The starting design is a 119-residue nanobody that sits against a mostly helical patch of its target, an archaeal DUF3368 domain-containing protein. All structures and binding effects here are computed, not measured.

Target sequence: MIVSNSSPLMYLAKLGEIELLKKLFKKVVVPDEVYEEVVLKGKEGGFLDSLIIEKAVKDGWLQVKKVRSDADVLRFAPELDAGEVEVLCLARKIKPRPDLLLIDDASARAIAESFGFSVKGTLYVISMAFRKGLLTKNEAKEHIDKLVLVGFRISQEIYLQLIKELESA

Starting nanobody: EVQLVESGGGVVQPGGSLRLSCAASGSTSGILLMYWYRQAAGIERELIATILSEGSTDYVDSVKGRFTISRDNSENTMYLQMNSLRAEDTGLYYCAALALLRKQVVAYWGQGTLVTVSS

This is the structural model for those sequences.
Amino acid sequence: MIVSNSSPLMYLAKLGEIELLKKLFKKVVVPDEVYEEVVLKGKEGGFLDSLIIEKAVKDGWLQVKKVRSDADVLRFAPELDAGEVEVLCLARKIKPRPDLLLIDDASARAIAESFGFSVKGTLYVISMAFRKGLLTKNEAKEHIDKLVLVGFRISQEIYLQLIKELESA
Amino acid sequence: EVQLVESGGGVVQPGGSLRLSCAASGSTSGILLMYWYRQAAGIERELIATILSEGSTDYVDSVKGRFTISRDNSENTMYLQMNSLRAEDTGLYYCAALALLRKQVVAYWGQGTLVTVSS
Repeated sequence: MIVSNSSPLMYLAKLGEIELLKKLFKKVVVPDEVYEEVVLKGKEGGFLDSLIIEKAVKDGWLQVKKVRSDADVLRFAPELDAGEVEVLCLARKIKPRPDLLLIDDASARAIAESFGFSVKGTLYVISMAFRKGLLTKNEAKEHIDKLVLVGFRISQEIYLQLIKELESA
Repeated sequence: EVQLVESGGGVVQPGGSLRLSCAASGSTSGILLMYWYRQAAGIERELIATILSEGSTDYVDSVKGRFTISRDNSENTMYLQMNSLRAEDTGLYYCAALALLRKQVVAYWGQGTLVTVSS
């Protein structure tokens, strides 16, 4: 089971690949703040993303959970937004401990790693799906390019490394 | 910073042809690849053709054999030659690019040019 922030859900929905999360991780959990953010963001004109995510909740593999505040997490709060705070608070309380957190923001990932969590982002989901045979080489390349086209930020170094890994497989 | 400007859209009869242009200006040396997308009313934008800086091309099945993407690197202009046009090709056609900027991969979009195939 994994806990996810807003960004991986939104981007995988934009790719039409939210189901990769089900196939790779079986159960995904999000705090209320993340779910509200994704739905509200969808109302800004990308309503299809919000409908896709709502369907995942109705299907039962994406679960929304309420979260109580955690004083240790709040000590790092100046850098974290509300959704990120709730992801960490949830991850520290949920049983069993999540295998992985999905967070794209670099500073939020570093903070979550300092709490002892394994942390990966949207690009890892695509890369893992390719390695597991859920995506072809061409599908994975097209998804990486489409992420940038729809607003995902990626460094030149990481982009070129991902393309090289796909080519050498 | 890259600016993309499409031109060449218009009204054409079924079976006709149009040639779209996408002029790139600004910091164009970092462009990695360019695309044509189209958007019919009420539908999300769809990728239709891709060209890489080394000249490799790819097309979706619905346009293969009818559309040809090409690029003139000396003029920083990409073209889409559209032949055997059908009513289903009607829509806004967008140029897009992925480019390197300050160690980031970034996307640029044009404003779109309208193609109407009237039956």

Residues are numbered sequentially along each chain, not by an antibody scheme. The binder's L98, V105 and A107, all in CDR3, cover a hydrophobic surface around target V148 and L149. Binder Y35, Y37 and W109 also lean on L149, and Y35 hydrogen-bonds to target D145.

## Round 1: position 33

Does L to F at position 33 push predicted affinity up or down?

Down. This CDR1 leucine only grazes target D145 and Y159. The variant cannot be placed reliably on the target, so crowding by the larger ring is only a guess.

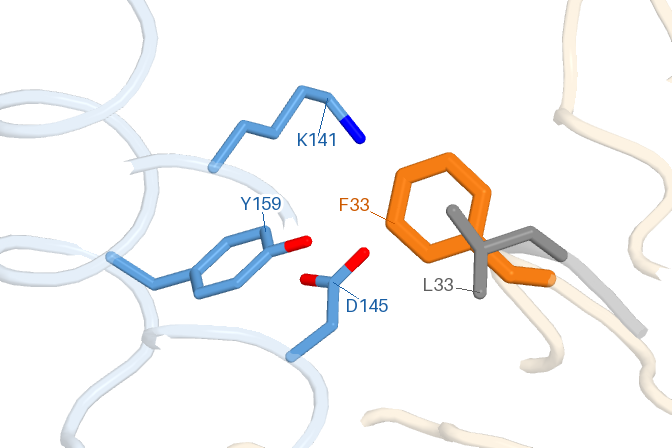
L to F at position 33 near target K141, D145 and Y159, with the old side chain gray, the new one orange and target residues blue. In every panel, a dashed line is a polar contact in that particular model; the discussion ignores those that don't recur across predictions.

## Round 2: position 98

Is L to Y at position 98 tolerated?

No, predicted affinity is lost. The leucine rests against target D145, V148 and L149, while the variant has no dependable pose. A bulky ring may fit this central spot poorly.

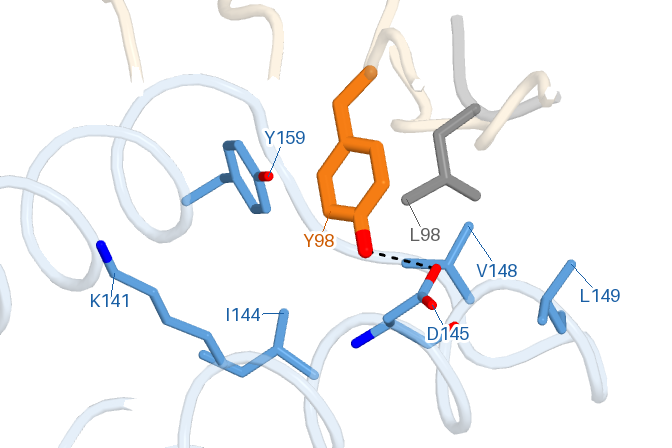
L to Y at position 98, near target D145, V148 and L149.

## Round 3: position 106

How does predicted affinity change with V to K at position 106?

It falls. This CDR3 valine merely brushes target V148, and the lysine's placement is uncertain, so the contacts do not explain the loss.

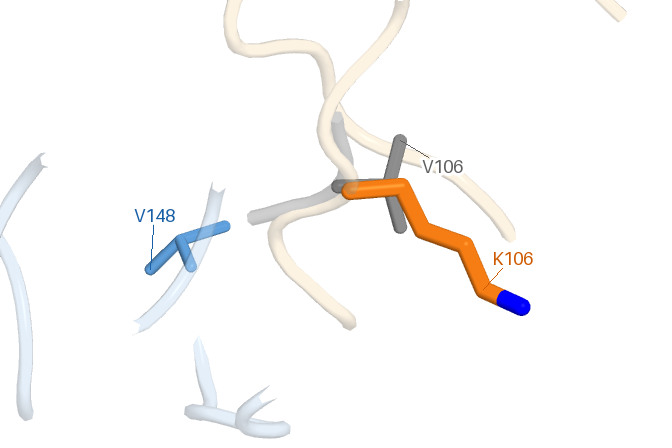
V to K at position 106, beside target V148.

## Round 4: positions 103 and 106

Do K to N at position 103 and V to Y at position 106 disrupt association?

Yes, modelled association weakens. Binder K103 in CDR3 shares a backbone hydrogen bond with target Q156, and V106 skims target V148. The variant's contacts are unclear, and neither mutation can be blamed alone.

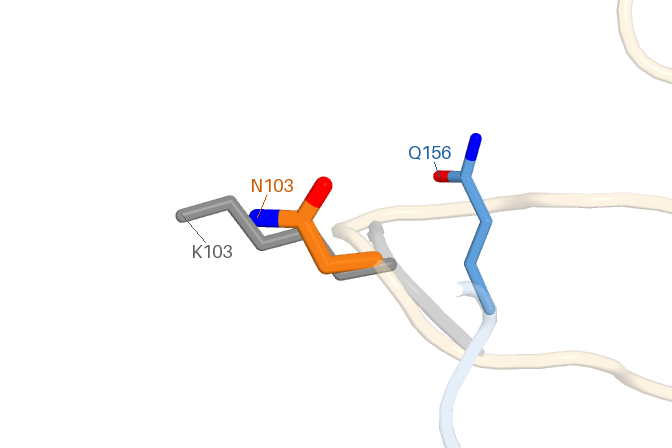
K to N at position 103, beside target Q156.

## Round 5: positions 100 and 103

With L to Y at position 100 and K to Y at position 103, does the nanobody bind less well?

No, it is predicted to bind about as well. In CDR3, Y100 keeps the leucine's contact with target Q156 and adds target L160. Binder Y103 retains the backbone bond to Q156, but V105 loses its packing against target I154. Gain and loss may cancel, and the start remains the working design.

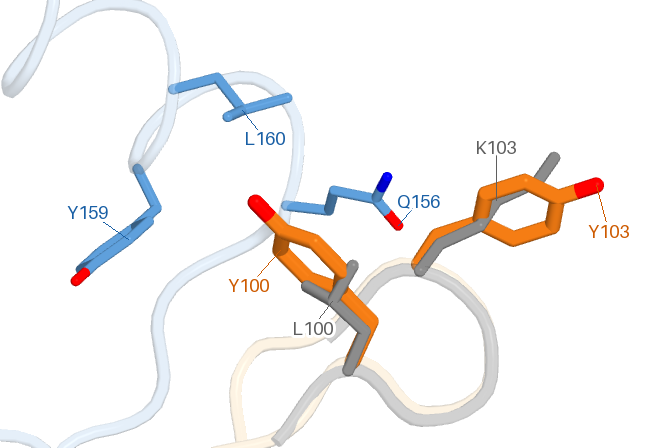
L to Y at position 100 and K to Y at position 103, near target Q156, Y159 and L160.

## Round 6: positions 52 and 98

Would you expect L to T at position 52 with L to I at position 98 to move affinity up or down?

Up, by prediction, and both enter the working design. Position 52 in CDR2 has no steady target contact before or after. Binder I98 meets target D145, V148 and L149, as leucine does. Its branching may suit that surface better, but the two effects cannot be separated.

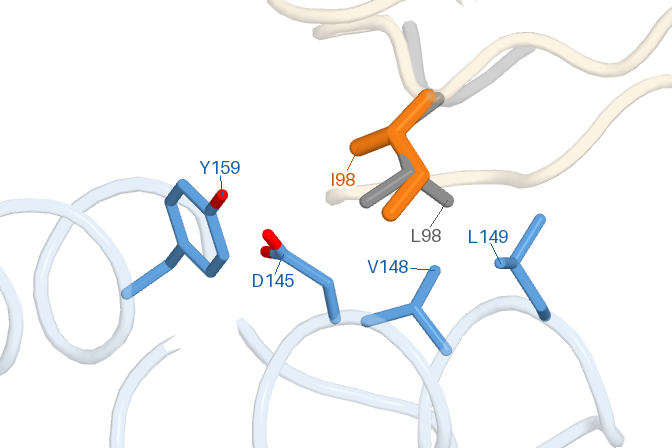
L to I at position 98, near target D145, V148 and L149.

## Round 7: positions 98 and 107

Are I to W at position 98 and A to L at position 107 tolerated?

No, predicted affinity drops sharply. Both original side chains lie against target V148 and L149, and the variant finds no clear pose. Enlarging both probably overfills the core of the interface.

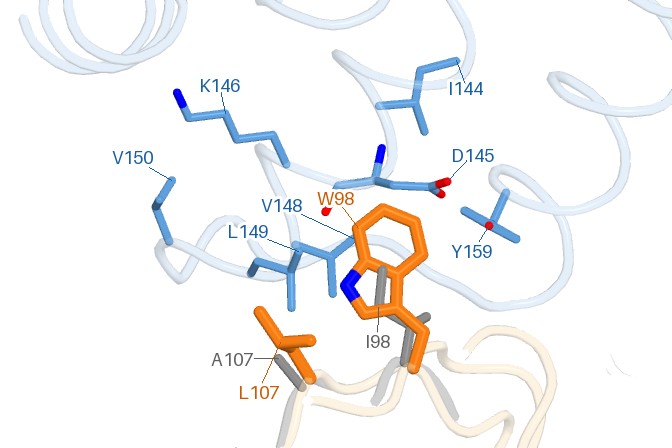
I to W at position 98 and A to L at position 107, laid onto the earlier design's pose near target V148 and L149.

## Round 8: positions 98 and 100

What happens to predicted affinity with I to K at position 98 and L to H at position 100?

It falls steeply. Binder I98 covers the hydrophobic patch and L100 touches target Q156, but neither replacement can be located with confidence. Burying a charge beside target V148 and L149 is plausibly costly, though the histidine may contribute.

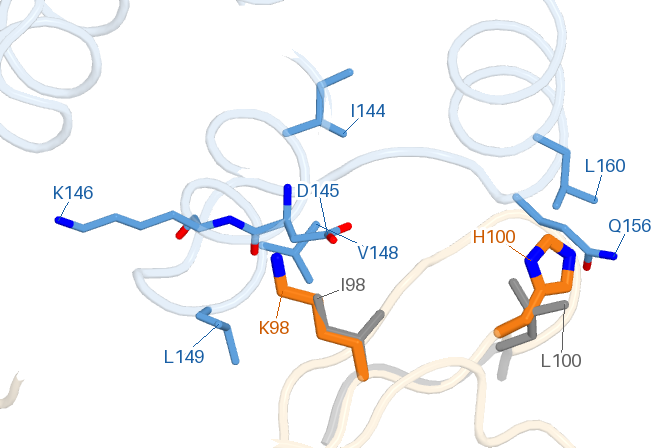
I to K at position 98 and L to H at position 100, laid onto the earlier design's pose near target V148, L149 and Q156.

## Round 9: position 96

Does A to G at position 96 disrupt association?

Yes, severely in the model, leaving no trustworthy pose. The alanine makes only slight contact with target L149, so its methyl group may matter more for steadying the base of CDR3.

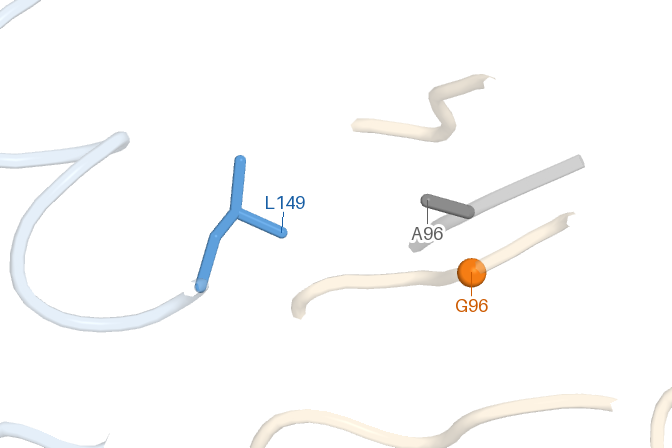
A to G at position 96, beside target L149.

## Round 10: position 100

Does the variant with L to N at position 100 bind less well than the working design?

Yes, predicted binding is far weaker. Leucine lies against target Q156, whereas the asparagine variant cannot be placed reliably. A short polar side chain may offer too little packing surface.

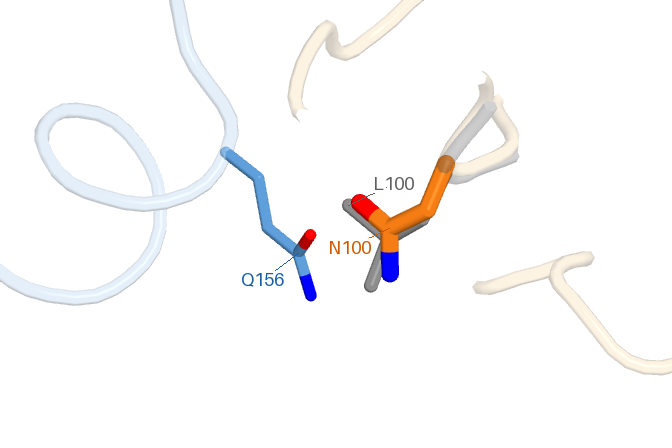
L to N at position 100, beside target Q156.

## Round 11: position 100

Which way would you say L to I at position 100 pushes predicted affinity?

Up, and the mutation joins the working design. Both residues contact target Q156, so no new partner explains the gain. Isoleucine may fit more snugly or stiffen the loop.

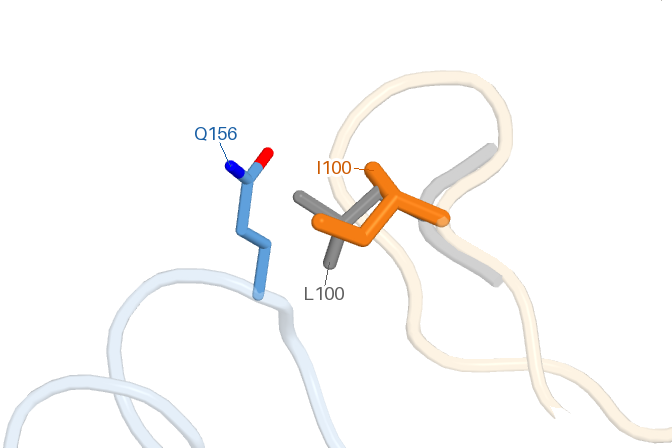
L to I at position 100, beside target Q156.

## Round 12: position 35

Is Y to S at position 35 tolerated without loss of affinity?

No, the predicted loss is large. In the working design this CDR1 ring presses on target L149. The variant's pose is unresolved, but serine is probably too small to do the same.

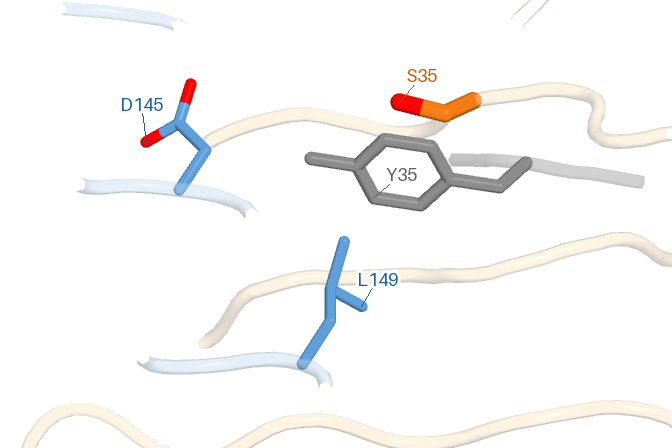
Y to S at position 35, near target D145 and L149.

## Round 13: position 103

How does predicted affinity respond to K to Q at position 103?

It falls. The backbone hydrogen bond to target Q156 is present before and after, so the contacts leave this unexplained.

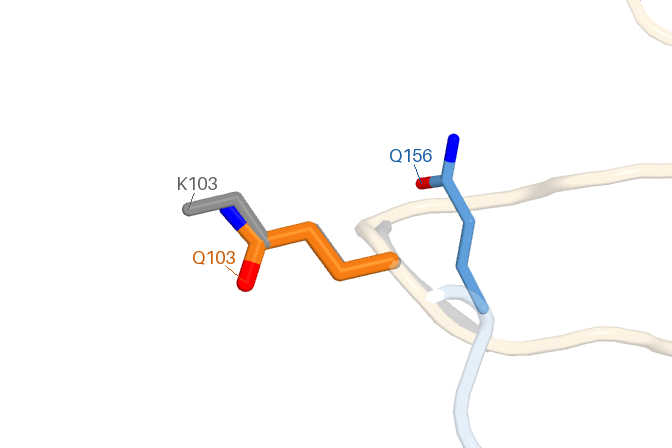
K to Q at position 103, beside target Q156.

## Round 14: positions 32 and 105

Do L to F at position 32 and V to A at position 105 disrupt association?

Yes, computed association suffers greatly, and no reliable pose remains. Binder L32 in CDR1 touches target Y159, while V105 nestles against target V148 and Y159 and shares a backbone hydrogen bond with I154. Alanine may leave a gap, phenylalanine may crowd its neighbours, or both.

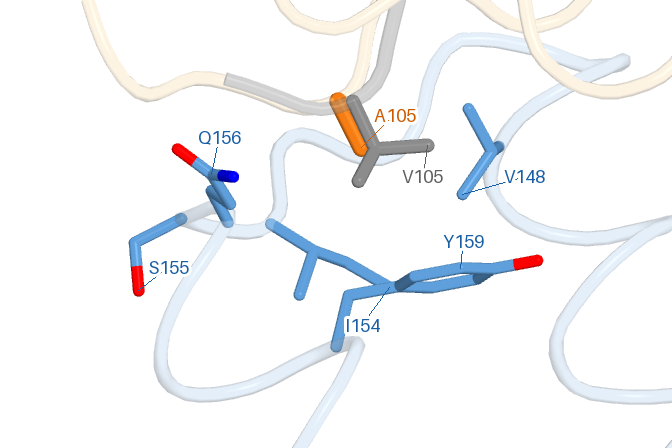
V to A at position 105, near target V148, I154 and Y159.

## Round 15: positions 98 and 104

With I to K at position 98 and Q to N at position 104, does the nanobody bind less well?

Yes, it is predicted to bind far less well. Binder I98 sits on the central patch and Q104 against target S155, but the variant's contacts are uncertain. Suspicion again falls on a buried lysine, although it is not tested alone.

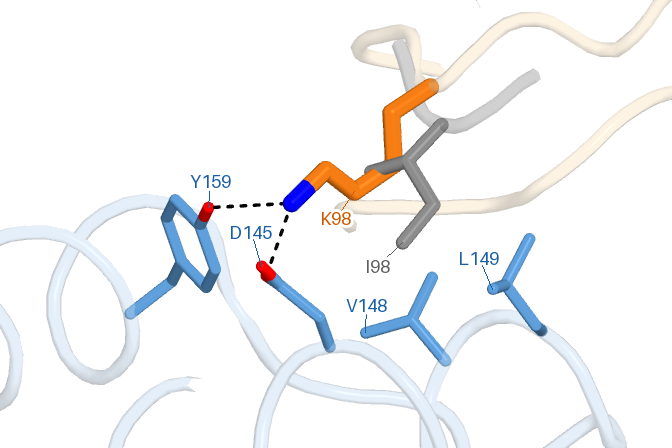
I to K at position 98, near target D145, V148 and L149.

## Round 16: position 98

Does I to P at position 98 send predicted affinity up or down?

Far down, with no dependable pose. Proline probably cannot match isoleucine's reach across target D145, V148 and L149, and it may also distort the CDR3 backbone.

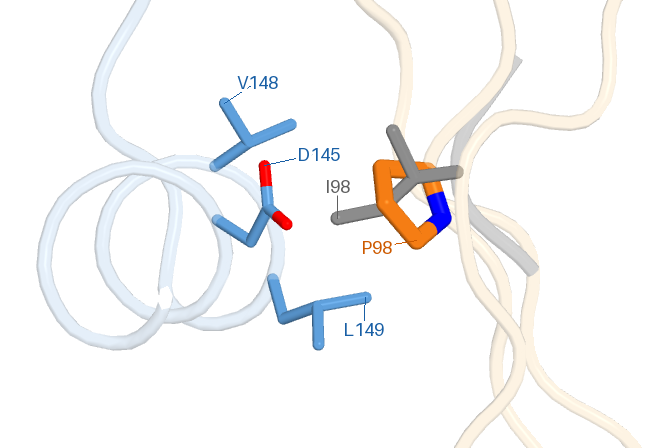
I to P at position 98, near target D145, V148 and L149.

## Round 17: positions 33 and 107

Are L to T at position 33 and A to G at position 107 tolerated?

Yes, predicted affinity even improves, and the working design takes both. Binder T33 trades leucine's packing against target D145 for a hydrogen bond to target K141, while G107 keeps only a trace of alanine's contact with target V148 and L149.

Elsewhere, binder Y35 leaves target L149 to touch and hydrogen-bond with D145, binder Y37 gains target K146, and binder L32 loses target Y159. A small polar residue may suit this charged edge, and glycine may let the binder resettle, but neither earns the credit alone.

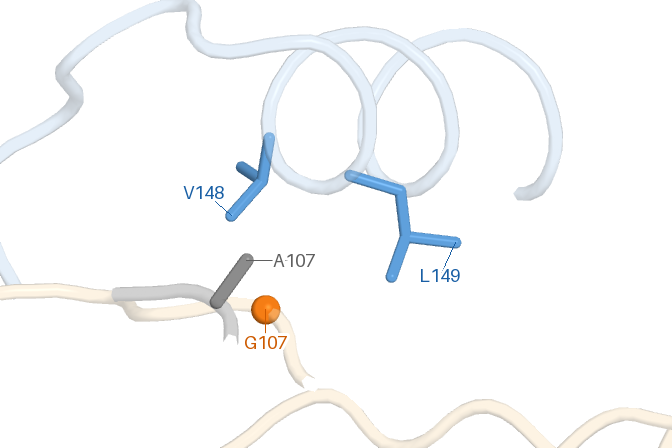
A to G at position 107, near target V148 and L149.

## Round 18: positions 100 and 104

What change in predicted affinity follows I to L at position 100 with Q to R at position 104?

It holds roughly steady, and neither mutation is kept. Binder position 100 still contacts target Q156. Binder Q104 only skirts target I154, S155 and Q156, whereas R104 brings a positive charge near target R153. Since round 11 favors isoleucine and like charges repel, the contacts do not explain the even result.

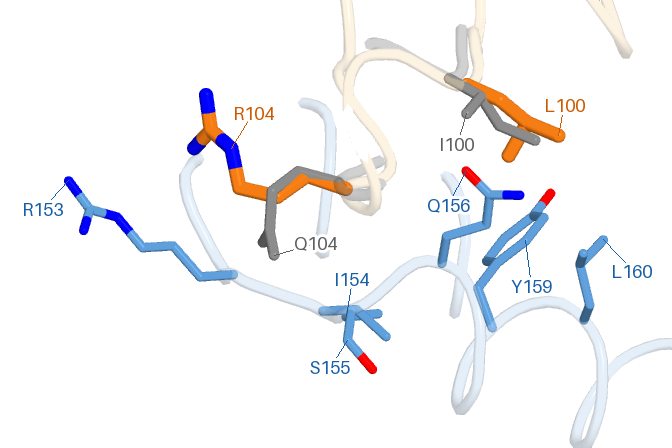
I to L at position 100 and Q to R at position 104, near target R153, S155 and Q156.

## What the target wants

The best design comes from round 17 and is predicted to bind far better than the start, with a confidently modelled interface. It carries L to T at positions 33 and 52, L to I at positions 98 and 100, and A to G at position 107.

Final nanobody: EVQLVESGGGVVQPGGSLRLSCAASGSTSGILTMYWYRQAAGIERELIATITSEGSTDYVDSVKGRFTISRDNSENTMYLQMNSLRAEDTGLYYCAAIAILRKQVVGYWGQGTLVTVSS

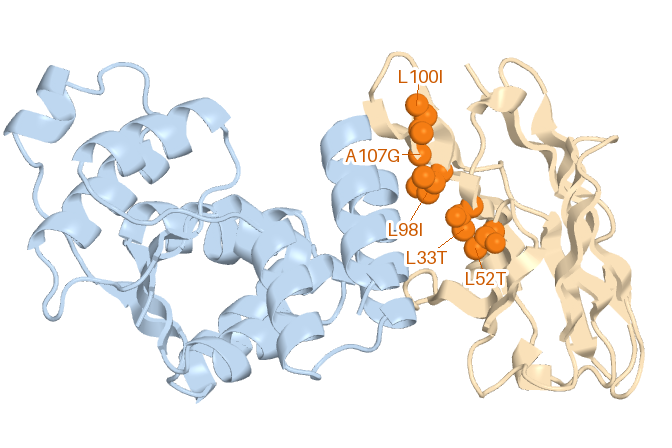
The final complex, with the target pale blue, the binder pale orange and side chains that differ from the start as orange spheres.

The predictions favor a close hydrophobic fit over target V148 and L149. The binder supplies branched aliphatic side chains at 98 and 105, alanine at 96, the rings of Y37 and W109, and a very small residue at 107. Beside this core, they favor isoleucine at 100 against target Q156, with binder K103 and V105 making backbone hydrogen bonds to target Q156 and I154. Along the charged edge, binder T33 and Y35 offer hydrogen bonds to target K141 and D145.

The predictions argue against a ring or proline at binder position 98, phenylalanine at 33, serine at 35, glycine at 96, asparagine at 100, glutamine at 103 and lysine at 106. Charging position 98, enlarging 107 and shrinking 105 also look unfavorable, though that evidence comes only from paired mutations.